An aromatic ring, a phenylalanine on a helix, is the most distinctive feature of this site on a JAB domain-containing protein from a Myxococcota bacterium. The starting binder is a helical miniprotein of 66 residues. All structures and effects here come from a prediction model, and real binding may differ.

Target: MTTALGTLLGSEKKAQELLSRIPVKNLLFLTRHELHEAGLPYRTAARLECAVSLVKEAMAASAPPPRPLISSKLVYDHVSPLCGYPREESFWILCLDIRQKPLCLEQISMGDIGETTVSLRRIARVAFTANASRIILIHNHPSGDPSPSDNDVALTRHIADALTPIQITVIDHLILGHGCYYSFADHDAM

Starting binder: SRRLAVLGVVALIQLMPDASYEEHRAMSYEHVRRNGFVISRAELEAVIADSTKGDPEDVLRKHLGN

Backbone model:
């Protein structure tokens, strides 16, 4: 730690001085402004923050594989923090492998949801590129009411039918409300 | 397996009409490889070529019959 930190800071003495004030475990949580307040020149603080960010990304890349999302509740818990509940109706796909482990979550559109606004081309490309066996459709109702419309039902079938020949199965459609959701699969609506 | 390969290749090309010929070929070969479908290279190339030029129903009729 000190040898690598000393190289980054330009001196092992500077590394030892920093660590005398800030435990190494706490360095991972300081912003560049906080590091500057602790006595580092701003550019040095910025470089340290970026180096820590790179290490965090590398550690995340070696994390255990994500768990299978085998229920609508698990899917909801996975996607709702990532979707962010935008003010406009927005549409995502969650790409899954055959064991229902998540591969990616991709936003497809923003604005009114329908056949003309939800690009089948983009859905197919994202899912095919991710090597998805299964996908889950996700969109939000800004009203907070997750009940499906007739358009939601028609769109679900349209997408599912289009992807079947390329061996990608639409296994559910989640409609996100305020702190709640509707699952097509849970309601035998798929 | 040949039937599923043909159906999938036609669908891939129809779903991504803006892709280049080279991209269509790459996706079609990958589709066959991923699913373990058995189709001759000659027929796969013919399906790709026909699908980029013509009506998908005509392509399916030509390669799969009725």
């Amino acid at each position: 730690m000190t040898t690598a930190l000393g190289t980054l800071l330009g001196s092992e003495k500077k590394a030892q001085e920093l660590l005398s004030r800030i435990p190494v475990k706490n360095l991972l949580f300081l912003t560049r402004h906080e590091l500057h307040e602790a006595g580092l020149p701003y550019r040095t603080a910025a470089r340290l923050e970026c180096a820590v960010s790179l290490v965090k990304e590398a550690m995340a890349a070696s994390a255990p594989p994500p768990r299978p999302l085998i229920s609508s509740k698990l899917v909801y818990d996975h996607v709702s923090p990532l979707c962010g509940y935008p003010r406009e109706e927005s549409f995502w796909i969650l790409c899954l492998d055959i064991r229902q482990k998540p591969l990616c979550l991709e936003q497809i559109s923003m604005g009114d949801i329908g056949e003309t606004t939800v690009s089948l081309r983009r859905i197919a490309r994202v899912a095919f590129t991710a090597n998805a066996s299964r996908i889950i459709l996700i969109h939000n109702h800004p009203s907070g009411d997750p009940s499906p419309s007739d358009n939601d039902v028609a769109l679900t079938r349209h997408i599912a039918d289009a992807l079947t020949p390329i061996q990608i199965t639409v296994i559910d459609h989640l409609i996100l409300g305020h702190g709640c959701y509707y699952s097509f699969a849970d309601h035998d609506a798929m | 397996s040949r039937r599923l390969a043909v159906l999938g290749v036609v669908a891939l090309i129809q779903l991504m009409p803006d892709a280049s010929y080279e991209e269509h070929r790459a996706m079609s070969y990958e589709h066959v490889r991923r699913n373990g479908f058995v189709i001759s290279r000659a027929e796969l190339e013919a399906v790709i070529a026909d699908s980029t030029k013509g009506d998908p129903e005509d392509v399916l009729r030509k390669h799969l019959g009725n």

The target's ring is F128, joined on helices by L120, R121, A124 and R125, with N131, P165, I166 and Q167 in loops. The binder meets them mainly with its first two helices.

## Trial 1: E30L/R34H

What happens when helix 2 gives up two charges in E30L/R34H? Both original residues touch the target's F128, and R34 also hydrogen-bonds to its backbone and to N131. Predicted binding is sharply reduced, with no reliable pose. Histidine may be too short to reproduce arginine's bonds, though either mutation could be responsible.

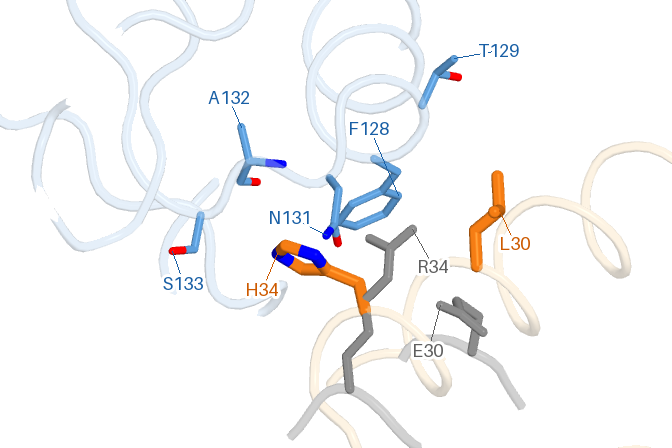
R34H and E30L near F128 and N131, with old side chains in gray, new ones in orange and target residues in blue. Dashes in these pictures mark polar contacts in a single prediction; the description keeps to bonds found in a majority of the models.

## Trial 2: G8N/E30W

Is there room for G8N/E30W? G8 grazes the target's P165 and I166, while E30 rests against F128. The pair greatly reduces predicted binding, and the model cannot settle on a placement. Both side chains grow, so crowding is plausible.

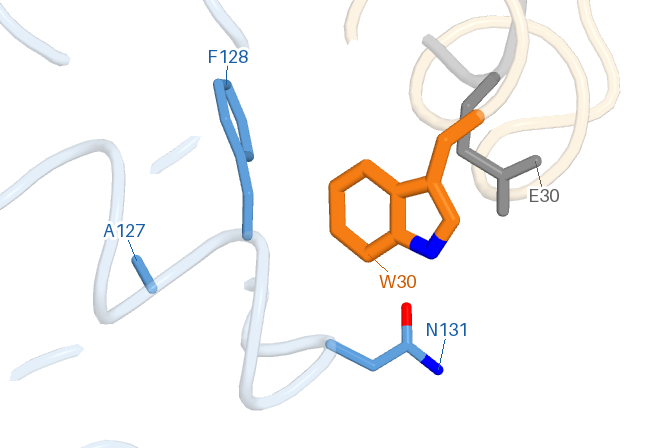
E30W beside the target's A127, F128 and N131.

## Trial 3: L7R/H63Y

What does L7R/H63Y do from the margins? L7 only brushes the target's P165, and H63, on helix 4, makes no lasting contact. Predicted binding is improved, and both mutations are kept. R7 still just brushes P165 and Y63 stays off the target, so contacts do not explain the gain.

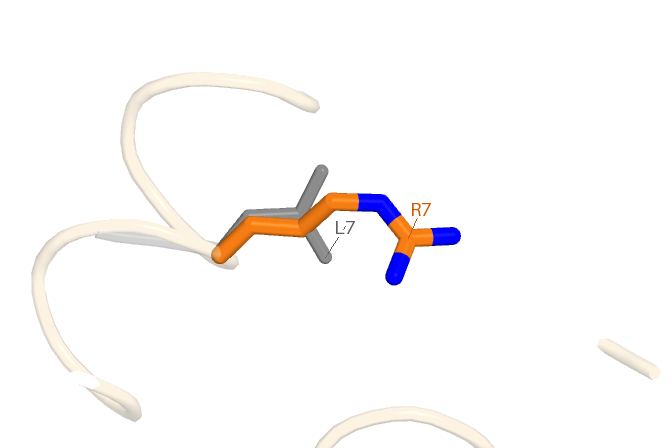
L7R, with no target residue close enough to draw.

## Trial 4: L12I/M27L

Can L12I/M27L reshape two nonpolar contacts? L12 lies against the target's F128 and I166, and M27 against F128. Compared with the best design so far, predicted binding is much reduced. I12 keeps its partners, but L27, E30 and H31 all lose F128, and L15 leaves A124. Leucine may lack methionine's reach, loosening the fit around the ring.

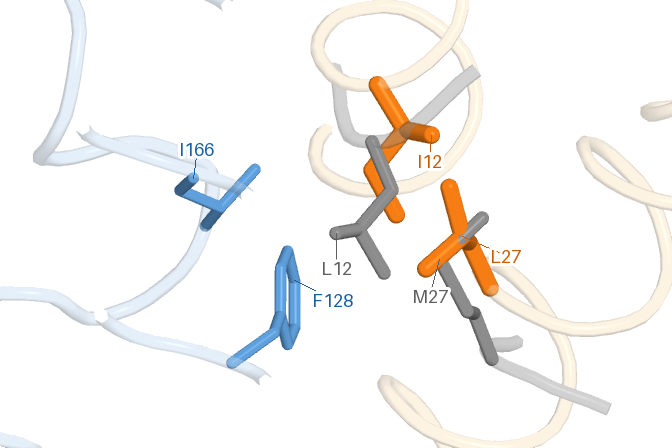
L12I and M27L with the target's F128 and I166.

## Trial 5: G8V/H31V

How does valine fare in G8V/H31V? G8 sits at the edge of the target's P165 and I166, and H31 touches F128, I166 and Q167. A large reduction in predicted binding follows, without a dependable pose. Valine could be too bulky at 8, too small at 31, or both.

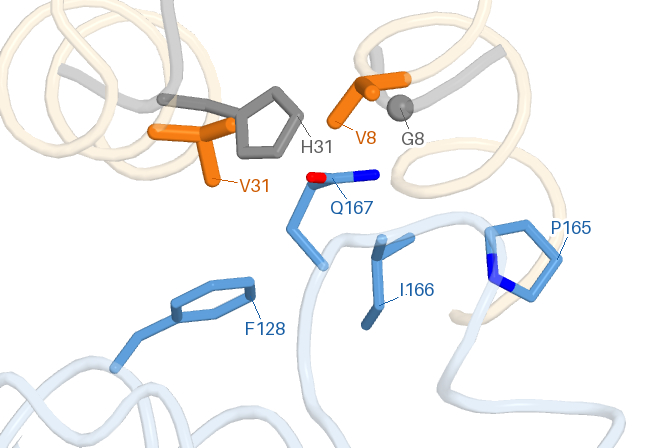
H31V and G8V among the target's F128, P165, I166 and Q167.

## Trial 6: L15Q/F37L

What comes of L15Q/F37L? L15 nestles against the target's A124 and I166, and the loop residue F37 against Q167. Predicted binding is strongly reduced, and placement becomes uncertain. Glutamine's polar amide probably suits this greasy patch poorly, although losing the ring at 37 may matter too.

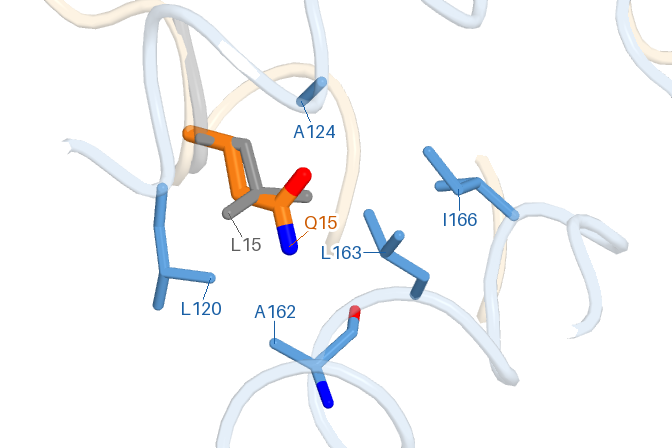
L15Q overlaid on the earlier pose, near the target's L120, A124 and I166.

## Trial 7: M16W/R34W

Does the site take two tryptophans in M16W/R34W? M16 contacts the target's A124 and R125, while R34 hydrogen-bonds to N131 and the F128 backbone. The model finds no convincing pose, and predicted binding is heavily reduced. Rigid rings may struggle to follow the paths of these flexible side chains.

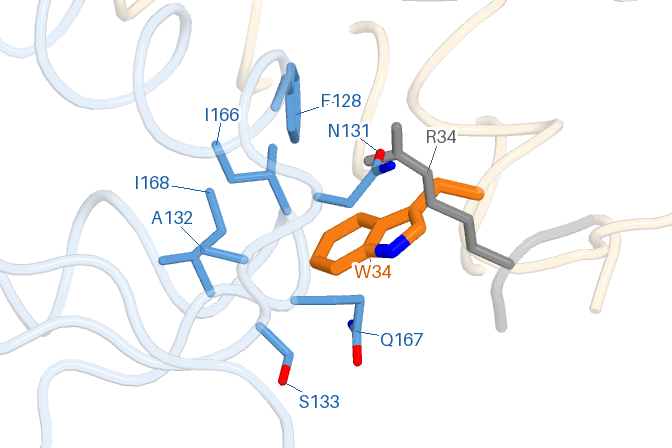
R34W near the target's F128, N131 and I166.

## Trial 8: H31F/T52N

What if one ring replaces another in H31F/T52N? H31 meets the target's F128, I166 and Q167, while T52, on helix 3, has no regular partner. This improves predicted binding, and both mutations carry forward. F31 keeps the same neighbours and N52 stays clear. Phenylalanine preserves a flat ring while being less polar, which likely suits F128 and I166, but its effect is not separated from T52N.

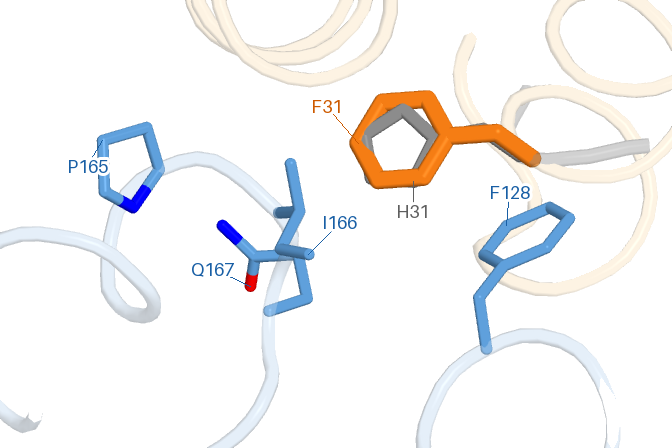
H31F with the target's F128, P165, I166 and Q167.

## Trial 9: L15F/R34W

How do the aromatics of L15F/R34W fit? In the best design so far, L15 touches the target's L120, A124 and I166, and R34 bonds to F128 and N131. Predicted binding is reduced by a wide margin. F15 additionally reaches A162, but L12 loses I166, and W34 merely leans on N131 without hydrogen bonds. The added surface apparently cannot offset those losses.

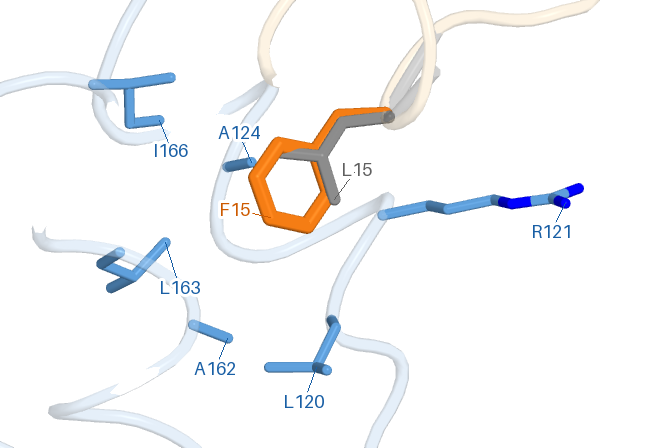
L15F near the target's L120, A124, A162 and I166, with the old binder overlaid on the new pose.

## Trial 10: L15I/M27R

What follows from the new branching and charge of L15I/M27R? L15 sits among the target's L120, A124 and I166, and M27 lies on F128. The result is greatly reduced predicted binding and no trustworthy pose. Isoleucine branches nearer the backbone and may fit differently, while arginine could be unwelcome near the target's own R121 and R125.

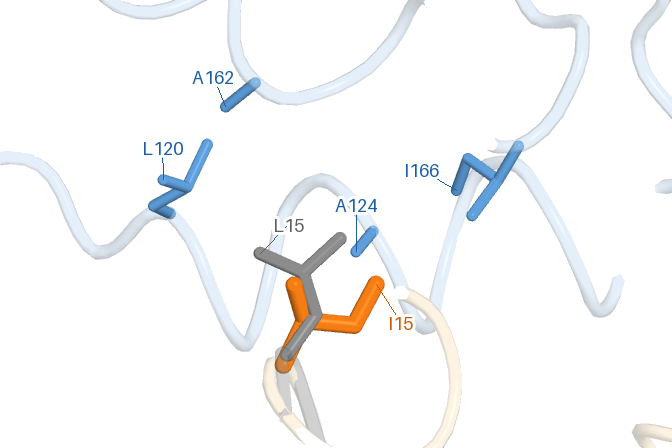
L15I overlaid on the earlier pose, beside the target's L120, A124, A162 and I166.

## Trial 11: L15M/R34L

Where does L15M/R34L lead? L15 contacts the target's L120, A124 and I166, and R34 both touches and hydrogen-bonds to F128 and N131. Predicted binding is reduced, though less than in the earlier losses. M15 lets go of A124, and M16 shifts from A124 and R125 to R121. L34 keeps its neighbours but cannot hydrogen-bond through its side chain, which may account for part of the cost.

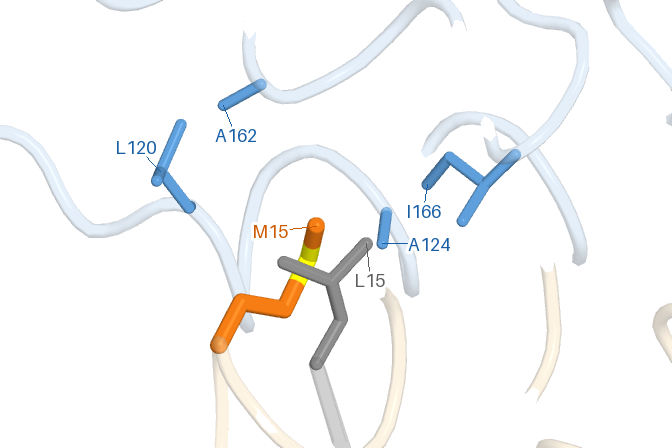
L15M with the target's L120, A124, A162 and I166.

## Trial 12: F31L/G65P

Can leucine stand in for a ring in F31L/G65P? F31 touches the target's F128, I166 and Q167, while G65, near the binder's end, has no stable contact. Predicted binding ends up far reduced. L31 retains those partners and P65 gains none, but L15 and M16 come away from A124. Being nonpolar may not suffice at 31, though proline could also disturb the binder.

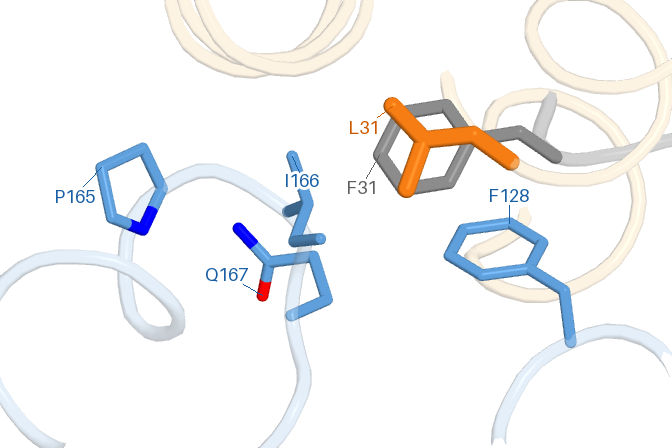
F31L among the target's F128, P165, I166 and Q167.

## Trial 13: E30L/F31M

What does E30L/F31M do to helix 2? Both original residues lie against the target's F128, and F31 also meets I166 and Q167. Again the reduction in predicted binding is large. L30 stays on F128, but M31 misses Q167, and R34 trades its F128 backbone bond for one to A132. The ring at 31 or the acid at 30 may help position that arginine.

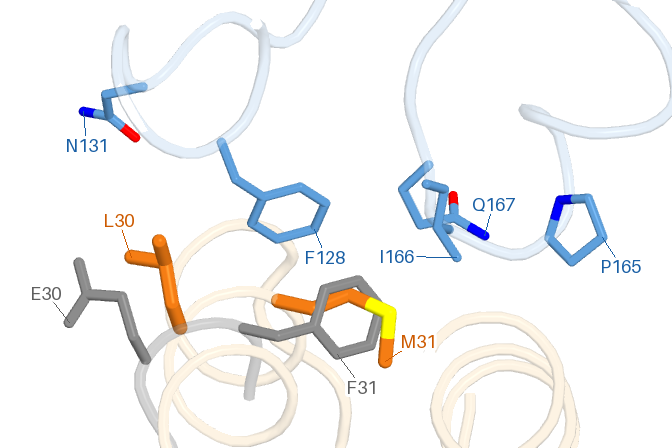
F31M and E30L near the target's F128, N131, I166 and Q167.

## Trial 14: G8M/R34L

How does the nonpolar pair G8M/R34L behave? G8 skims the target's P165 and I166, and R34 bonds to N131 and the F128 backbone. Predicted binding is steeply reduced, with no clear pose. L34 still allowed a pose in trial 11, which suggests that methionine crowds position 8.

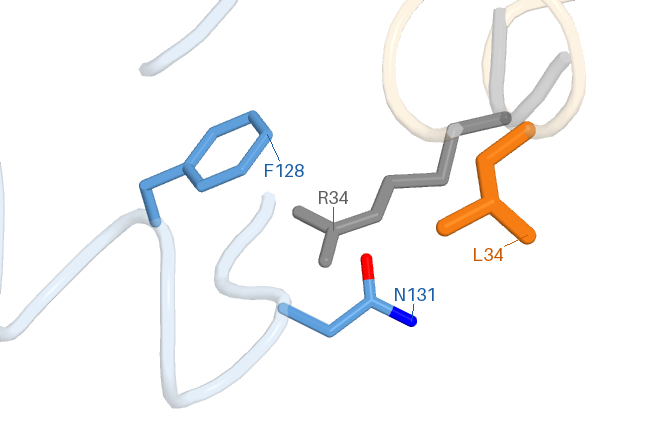
R34L overlaid on the earlier pose, beside the target's F128 and N131.

## Trial 15: R7W/N35S

What changes with R7W/N35S at the rim? R7 lightly touches the target's P165, and N35 rests on Q167. Together they leave predicted binding much reduced. W7 makes fuller contact with P165, but the shorter S35 loses Q167, L15 leaves A124 and I166, and M16 leaves A124. The tryptophan may gain its contact by shifting helix 1.

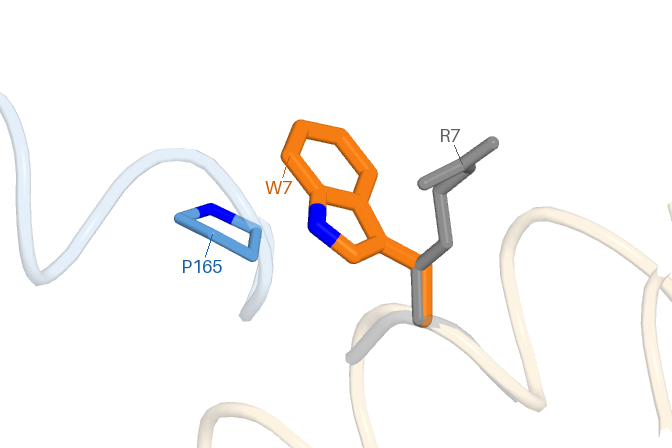
R7W next to the target's P165, with the old binder overlaid on the new pose.

## Trial 16: I13K/A19L

Does I13K/A19L make a difference? I13, on helix 1, has no consistent target contact, and the loop residue A19 grazes the target's R125. Predicted binding is improved, and both mutations are kept. K13 remains off the target and L19 still only grazes R125, leaving the gain unexplained by contacts.

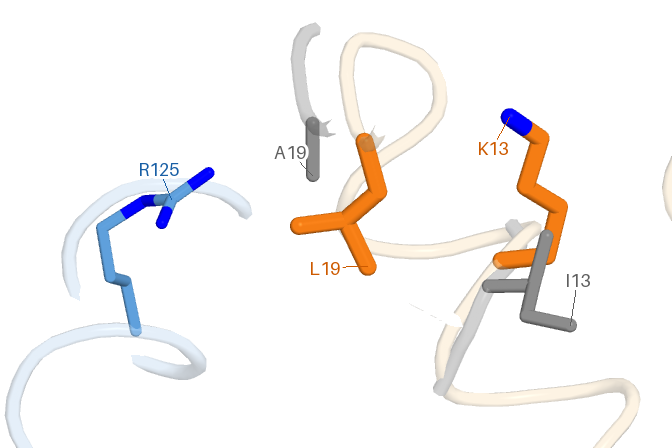
A19L and I13K with the target's R125.

## The resulting design

The best design overall comes from trial 16 and carries L7R/I13K/A19L/H31F/T52N/H63Y. Its predicted binding is greatly improved over the start, and the model is confident in its interface.

Final binder: SRRLAVRGVVALKQLMPDLSYEEHRAMSYEFVRRNGFVISRAELEAVIADSNKGDPEDVLRKYLGN

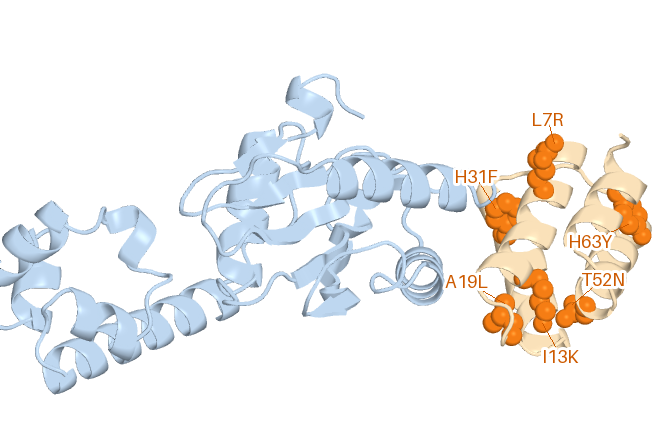
The final complex, with the target in pale blue, the binder in pale orange and changed side chains as orange spheres.

## What this target wants

Because every trial pairs two mutations, preferences at single positions are inferences. The predictions favor a close, largely nonpolar fit around the target's F128 and I166, supplied by the binder's L12, M27 and a phenylalanine at 31, with E30 alongside. They favor leucine at 15 against A124 and I166, a flexible methionine at 16, and arginine at 34 to hydrogen-bond with N131 and the F128 backbone. Around the edge, A11 meets the target's P165, N35 and F37 meet Q167, and D18 forms a salt bridge with R125, having started on R121.

The predictions argue against adding a side chain at 8, removing the ring at 31, or replacing L15, M27, E30 or R34 with the alternatives tried. They also discourage bulk that wins a new contact while the fit around F128, A124 or I166 comes apart.